# Nanobody design against adenylyl-sulfate kinase

Target, adenylyl-sulfate kinase from an Anaerolineales bacterium: MSEQFTLWLTGRSGSGKSTIASLLCTELADRGLSVRCLDENGWPEPKFDAQATIHICAYVSPTEASREMWRDATGKFVLVYLEAPERELRRRDVRGWYKQAASGDTAAQIALDQAYEPPARPDIHLRTDLQTPLESAGRILGAIEDSGLIPLVEL

Starting nanobody, numbered sequentially along the chain: QVQLQESGGGLVQAGGSLRLSCTASGRTSSIIILGWFRQAPGKDREFVAAIYPYISGTDNAGSVKGRFTISRDNAKNTVYLQMNSLKPEDTAVYYCAAKDEKSRSPPYEFDYWGQGTQVTVSS

This is the structural model for those sequences.
């Protein structure tokens, strides 16, 4: 009954992409759905599986052009923008890039200077600084249930 | 448009257990979070535990971790708070609360509230 589609999580480093993707993957797999989970940390470039019903992709994907390229490469595409203010991203500093840049690391300085272009028209827009990871994942699941992309489940 | 009714409060000895219930009615399909809060006399209301209709998993406040368990019975439209190893500092009015899916409120600012049920833990 599930339609094939891609959930594409975009946002700056530290916005919660990996954490939220992991929660979604676990939940959808526990429901018995065919899900393939792709995270930039393990798969620098996504490799789509035609046998999977759902792809969950967690990639910074900093430009509209990069996100449109992936939309054109897949069927049904649901863009999820995970927003957090720069202050919160610096506090999290998950990969240590802000700390490394402050110590003079040139590669870290270049990475932080890379412009992130917020999506103009995301299908789902979340404030991960205002939500727990479970709330964020629950809002995504509720939205795709309500749109008929996955079966309705009362937990 | 959502109504919440707590029950199960009372007096219990330290080390004992108690189970609170919260029955939801009205347009419950719009709820994205259900939770328990508590307020001791003279203190601010604090978060206790949350459960999520759309995803498995729960959140617990650090002060009750390992002692309190939140759960749901979908058939009865009821949320429970199982409280074990109760301490005198757990004495408070306990509130059931819910957050609407359309809400953009900060964390732990919920839209619907029950009237509360008193829990008193004696030594």
């Amino acid at each position: 009954m599930s339609e094939q589609f891609t959930l594409w999580l975009t946002g700056r480093s530290g916005s919660g992409k990996s954490t939220i993707a992991s929660l979604l993957c676990t939940e959808l797999a526990d429901r018995g759905l065919s899900v393939r989970c792709l995270d930039e940390n393990g798969w620098p470039e996504p490799k789509f599986d035609a046998q999977a019903t759902i792809h969950i992709c967690a990639y910074v994907s900093p430009t509209e052009a990069s996100r449109e390229m992936w939309r054109d490469a897949t069927g049904k595409f649901v863009l999820v923008y995970l927003e957090a203010p720069e202050r919160e991203l610096r506090r999290r500093d998950v990969r240590g890039w802000y700390k490394q840049a402050a110590s003079g690391d040139t590669a870290a300085q270049i990475a932080l200077d890379q412009a992130y272009e917020p999506p103009a028209r995301p299908d789902i827009h979340l404030r991960t600084d205002l939500q727990t990871p479970l709330e964020s994942a629950g809002r995504i699941l509720g939205a795709i249930e309500d749109s008929g992309l996955i079966p309705l489940v009362e937990l | 448009q959502v109504q919440l009714q707590e029950s199960g409060g009372g007096l219990v000895q330290a080390g004992g257990s108690l189970r609170l219930s919260c029955t939801a009615s009205g347009r419950t399909s719009s709820i994205i979070i259900l939770g328990w809060f508590r307020q001791a006399p003279g203190k601010d209301r604090e978060f206790v535990a949350a459960i999520y209709p759309y995803i498995s998993g729960t959140d617990n406040a650090g002060s009750v971790k390992g002692r309190f368990t939140i759960s749901r019975d979908n058939a009865k439209n009821t949320v429970y708070l199982q409280m074990n190893s109760l301490k005198p500092e757990d004495t408070a009015v306990y509130y059931c609360a819910a957050k609407d899916e359309k809400s953009r409120s900060p964390p732990y600012e919920f839209d619907y509230w029950g009237q509360g049920t008193q829990v008193t833990v004696s030594s």

All structures and binding effects described here are computed, not measured.

## Round 1: Y54H/D59I

In the binder's CDR2, Tyr54 lies against target Gly138, Gly142 and Glu145, and its backbone hydrogen-bonds to Arg31. Binder Asp59 grazes target Thr132 and Leu134. The pair is predicted to weaken binding greatly, so the starting design remains the reference.

His54 keeps the glycine and Arg31 contacts and hydrogen-bonds to Glu145, while Ile59 finds no lasting partner. The smaller ring may cover the target helix less well, but either mutation could be responsible.

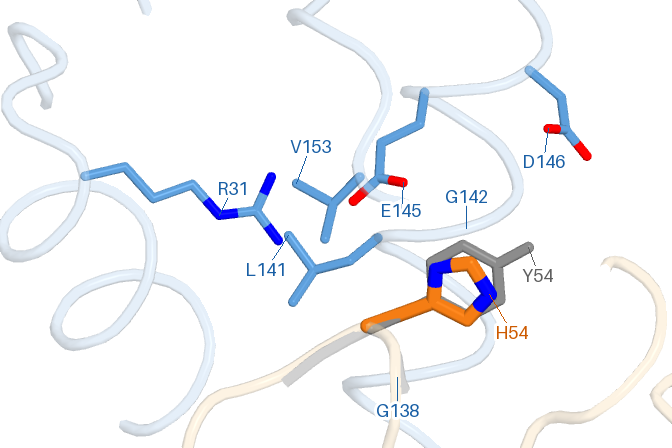
Y54H near target Arg31, Gly138, Gly142 and Glu145, with the old side chain gray, the new one orange and target residues blue. In every panel, a dashed line is a polar contact in that particular model; a bond that most other predictions lack is treated as absent in the text.

## Round 2: P107A

Pro107 in CDR3 rests on Leu130 in a target loop. The calculation favors alanine, and P107A enters the reference.

Ala107 forms a backbone-to-backbone hydrogen bond with Leu130. Proline lacks an amide hydrogen and restricts the chain, so alanine probably helps by supplying a donor or by letting the two backbones align.

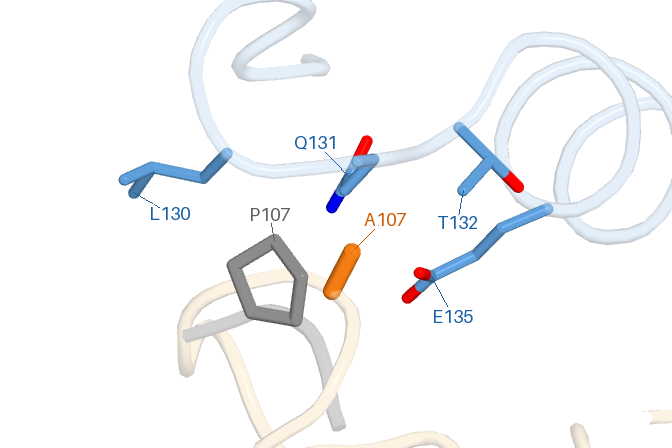
P107A beside target Leu130, Gln131, Thr132 and Glu135.

## Round 3: S56D/T58I

Ser56 in CDR2 hydrogen-bonds to target Glu27 through both backbone and side chain, while binder Thr58 skims target Leu134. These mutations are strongly disfavored.

Asp56 retains only the backbone bond, Ile58 remains peripheral, and binder Ile55 loses contact with target Gly138. Placing a carboxylate beside Glu27 is a plausible cause, though its effect is not isolated.

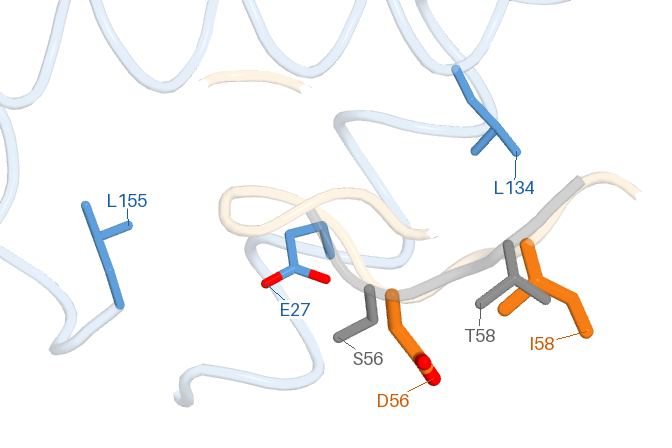
S56D/T58I with target Glu27, Leu134 and Leu155.

## Round 4: G57S

Gly57 in CDR2 makes only marginal contact with target Leu134. Serine here is expected to hurt.

Ser57 settles against Leu134, but the hydrogen bond from binder Tyr52 to target Thr132 disappears. Glycine may permit a loop shape that even a small side chain disturbs.

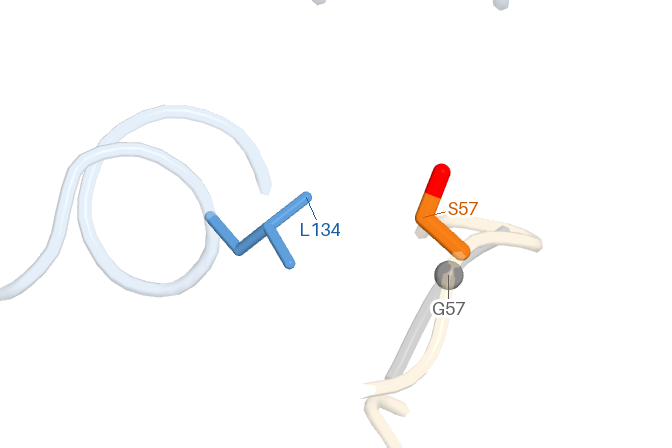
G57S next to target Leu134.

## Round 5: S103M/P106V

In CDR3, the Ser103 backbone hydrogen-bonds to target Arg139, and Pro106 leans on target Leu130. Predicted binding is much weaker with the two mutations.

Neither new residue holds a stable contact, although binder Ala107 gains packing against Leu130. CDR3 seems to lose two supports, and their separate costs are unknown.

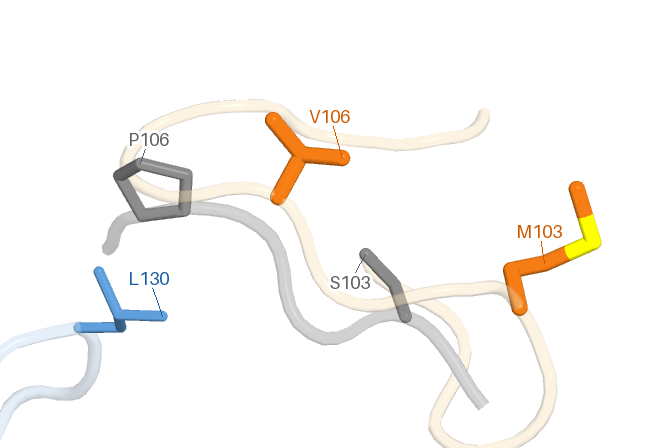
S103M/P106V with target Leu130.

## Round 6: Y52L

Tyr52 in CDR2 hydrogen-bonds to target Thr132 and sits against Leu134 and Glu135. The calculation heavily disfavors leucine.

The complex cannot be modelled reliably, so there are no new contacts to interpret. Leucine lacks both the aromatic face and the hydroxyl, which may together help seat the binder.

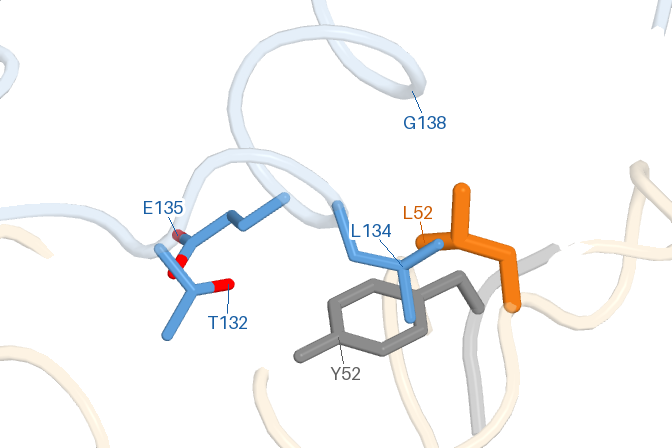
Y52L with target Thr132, Leu134, Glu135 and Gly138.

## Round 7: S56R/A107P

Binder Ser56 hydrogen-bonds to target Glu27, and binder Ala107 pairs with the backbone of target Leu130. Predicted binding is essentially unchanged, and the reference keeps serine and alanine.

Arg56 preserves the backbone bond, forms a salt bridge with Glu27 and reaches target Leu155, but also approaches the target's positive Arg31. Pro107 trades its hydrogen bond for packing against Leu130 and Gln131. Given round 2, a gain from arginine may offset the return to proline.

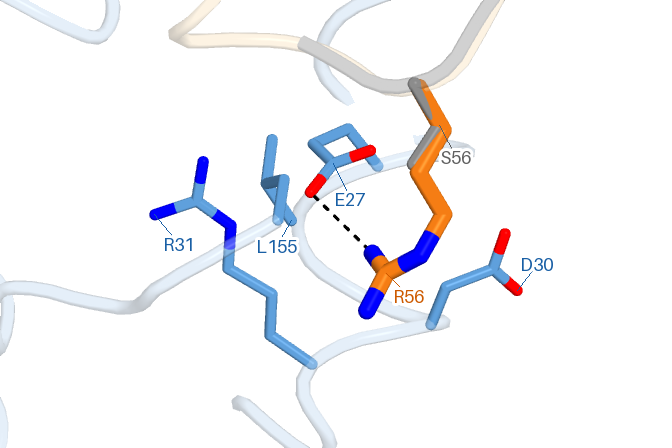
S56R among target Glu27, Asp30, Arg31 and Leu155.

## Round 8: Y108F

Tyr108 in CDR3 lies against target Thr132. The calculation is indifferent to this mutation, which is not kept.

Phe108 makes the same contact, suggesting that the hydroxyl contributes little here.

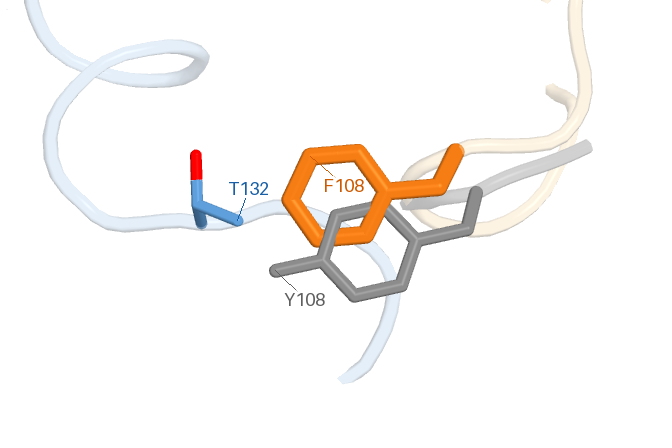
Y108F beside target Thr132.

## Round 9: K99S/E101G

Lys99 in CDR3 packs against target Glu135 and forms a salt bridge with it, while the backbone of binder Glu101 hydrogen-bonds to target Arg139. Each also lies near a like charge on the target, Arg139 and Asp146 respectively. Replacing both is expected to hurt considerably.

Ser99 and Gly101 merely brush Arg139. Binder Asp59 gains contact with target Thr132, but binder Tyr54 and Tyr108 lose their packing against target Gly138 and Thr132, and binder Ser56 loses its side-chain bond to target Glu27. The original polar contacts probably position the binder well enough to outweigh any repulsion.

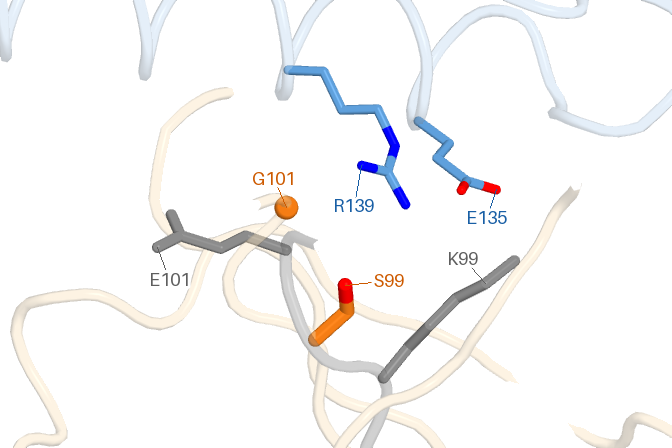
K99S/E101G with target Glu135 and Arg139.

## Round 10: I33Y/P106V

Ile33 in CDR1 contacts target Glu135, and Pro106 in CDR3 contacts target Leu130. The combination is predicted to weaken binding sharply.

Tyr33 still meets Glu135, but Val106 hardly reaches Leu130, and binder Ser103 loses its bond to target Arg139. New packing by binder Ile32 and Ala107 and relief of the like-charge pairings do not compensate. P106V also features in round 5, which casts suspicion on it, although it is not tested alone.

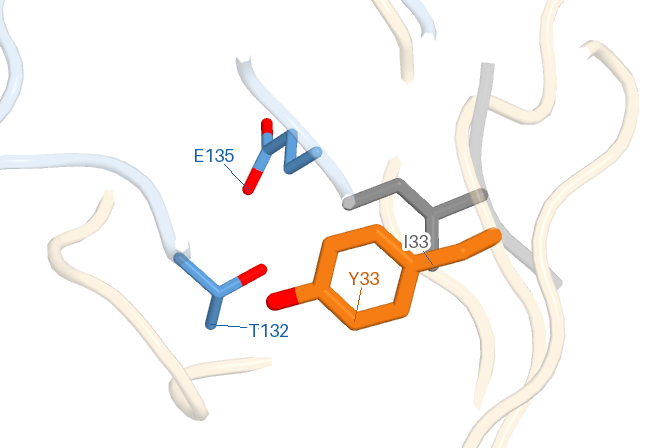
I33Y near target Thr132 and Glu135.

## Round 11: Y52S/P53R

Binder Tyr52 engages target Thr132, Leu134 and Glu135, while its neighbor Pro53 lightly touches target Leu155. This pair is disfavored by a wide margin.

Ser52 keeps only the Leu134 contact. Arg53 packs against Leu155, and binder Ile33 and Tyr54 pick up target Leu134 and Leu141 respectively. As in round 6, losing the tyrosine is a likely cost, and removing proline may also loosen CDR2.

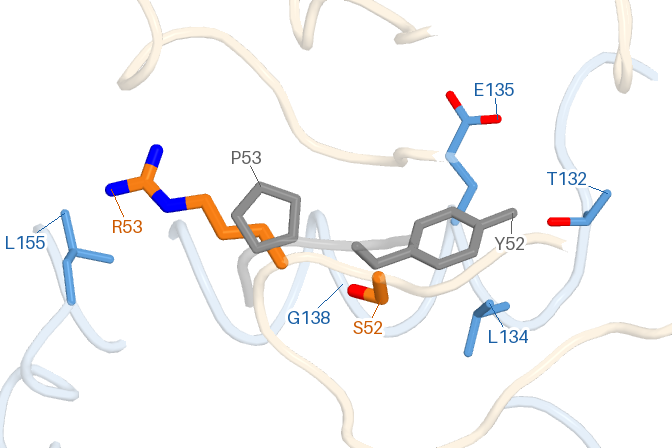
Y52S/P53R with target Thr132, Leu134, Glu135 and Leu155.

## Round 12: Y54R/S56T

Binder Tyr54 covers target Gly138, Gly142 and Glu145, with a backbone bond to Arg31, and binder Ser56 hydrogen-bonds to target Glu27. The mutations are predicted to strengthen binding, and both join P107A in the reference.

Arg54 keeps the Arg31 and glycine contacts, hydrogen-bonds to the Gly142 backbone and forms salt bridges with target Glu145 and Asp146. Its long chain appears well suited to crossing the glycines and reaching the acidic patch. Thr56 bonds to Glu27 just as serine does. The contacts point toward arginine, but the two contributions are not separated.

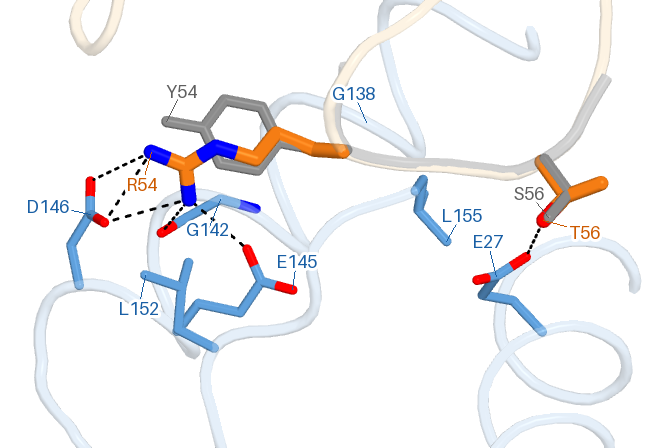
Y54R/S56T with target Glu27, Gly138, Gly142, Glu145 and Asp146.

## Round 13: T56Y/S103E

Binder Thr56 holds target Glu27 through backbone and hydroxyl, and the backbone of binder Ser103 bonds to target Arg139. The calculation disfavors the pair against the new reference.

Tyr56 keeps only the backbone bond, and Glu103 scarcely meets Arg139 despite their opposite charges. Either lost hydrogen bond could account for the decline.

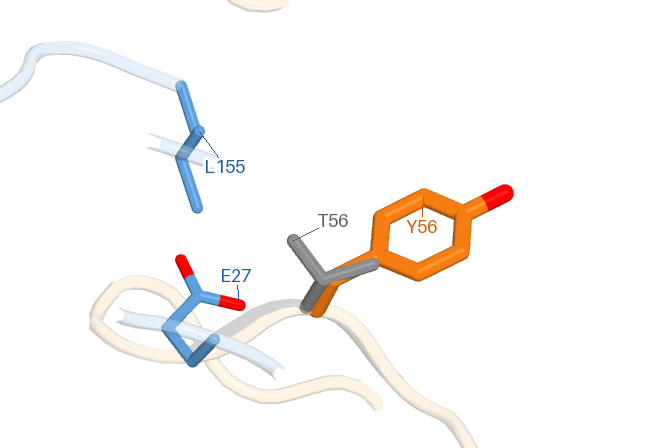
T56Y near target Glu27 and Leu155.

## Round 14: R104T

Arg104 in CDR3 has only a glancing contact with target Leu130. Threonine is expected to make little difference and is not carried forward.

Thr104 is just as peripheral, so this side chain probably adds little to the interface.

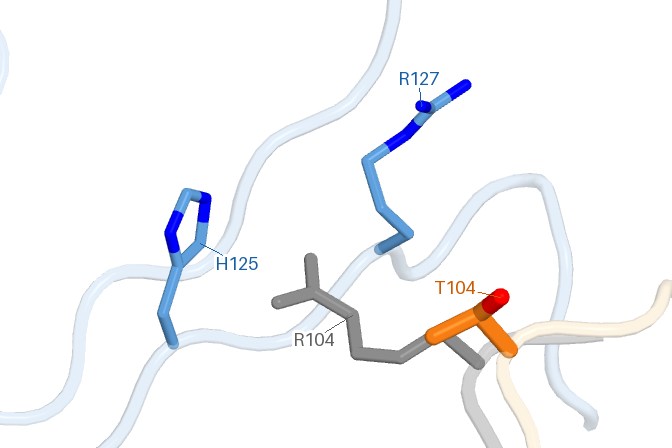
R104T with target His125 and Arg127.

## Round 15: R54I

Binder Arg54 stretches over target Gly138 and Gly142 to pair with Glu145 and Asp146. Isoleucine is predicted to weaken binding.

Ile54 retains the backbone bond to target Arg31 and packs against Leu141 and Gly142, but the salt bridges and the hydrogen bond to Gly142 are gone. This single mutation supports the inference that reach and positive charge serve better here than hydrophobic packing alone.

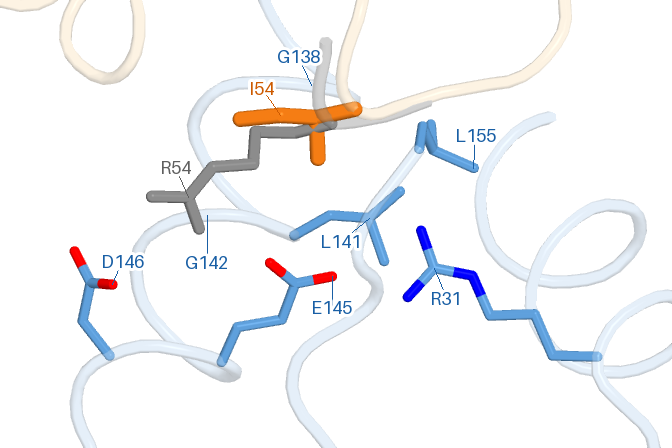
R54I among target Arg31, Leu141, Gly142, Glu145 and Asp146.

## Final design

The best design is the reference from round 12, which carries Y54R/S56T/P107A. The calculation favors it strongly over the start and models its interface with confidence.

Final sequence: QVQLQESGGGLVQAGGSLRLSCTASGRTSSIIILGWFRQAPGKDREFVAAIYPRITGTDNAGSVKGRFTISRDNAKNTVYLQMNSLKPEDTAVYYCAAKDEKSRSPAYEFDYWGQGTQVTVSS

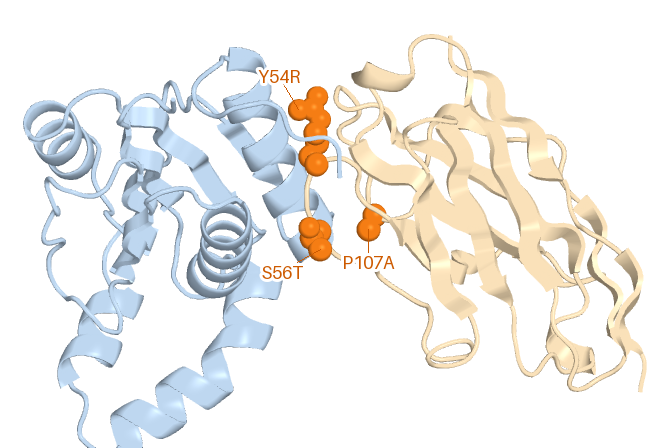
The final complex, with the target pale blue, the binder pale orange and the side chains that differ from the start as orange spheres.

## What the target wants from a binder

The predictions favor an interface centered on CDR2. Binder position 52 suits tyrosine, which both packs and hydrogen-bonds to target Thr132. Position 54 suits a long, positive side chain that reaches target Glu145 and Asp146. Position 56 suits a small hydroxyl residue facing target Glu27, with arginine a possible alternative, and glycine is preferred to serine at 57. Binder Ile55, never mutated, occupies a largely hydrophobic patch that includes target Leu23, Leu134, Ala137 and Leu141.

In CDR3, the favored designs keep the Lys99 salt bridge to target Glu135, backbone bonds from Glu101 and Ser103 to target Arg139, and Pro106 and Ala107 against target Leu130. Binder positions 104 and 108 tolerate the substitutions tried. Further contacts come from Ile32 and Ile33 in CDR1, and from framework Arg72 and Asn74 at the target's C-terminus.

The predictions argue against replacing binder Tyr52 or putting isoleucine at 54. With less certainty, because the mutations come in pairs, they also argue against an acid at 56, valine at 106, larger residues at 103 and trimming both Lys99 and Glu101. In these models, extra packing seldom makes up for a lost hydrogen bond or salt bridge.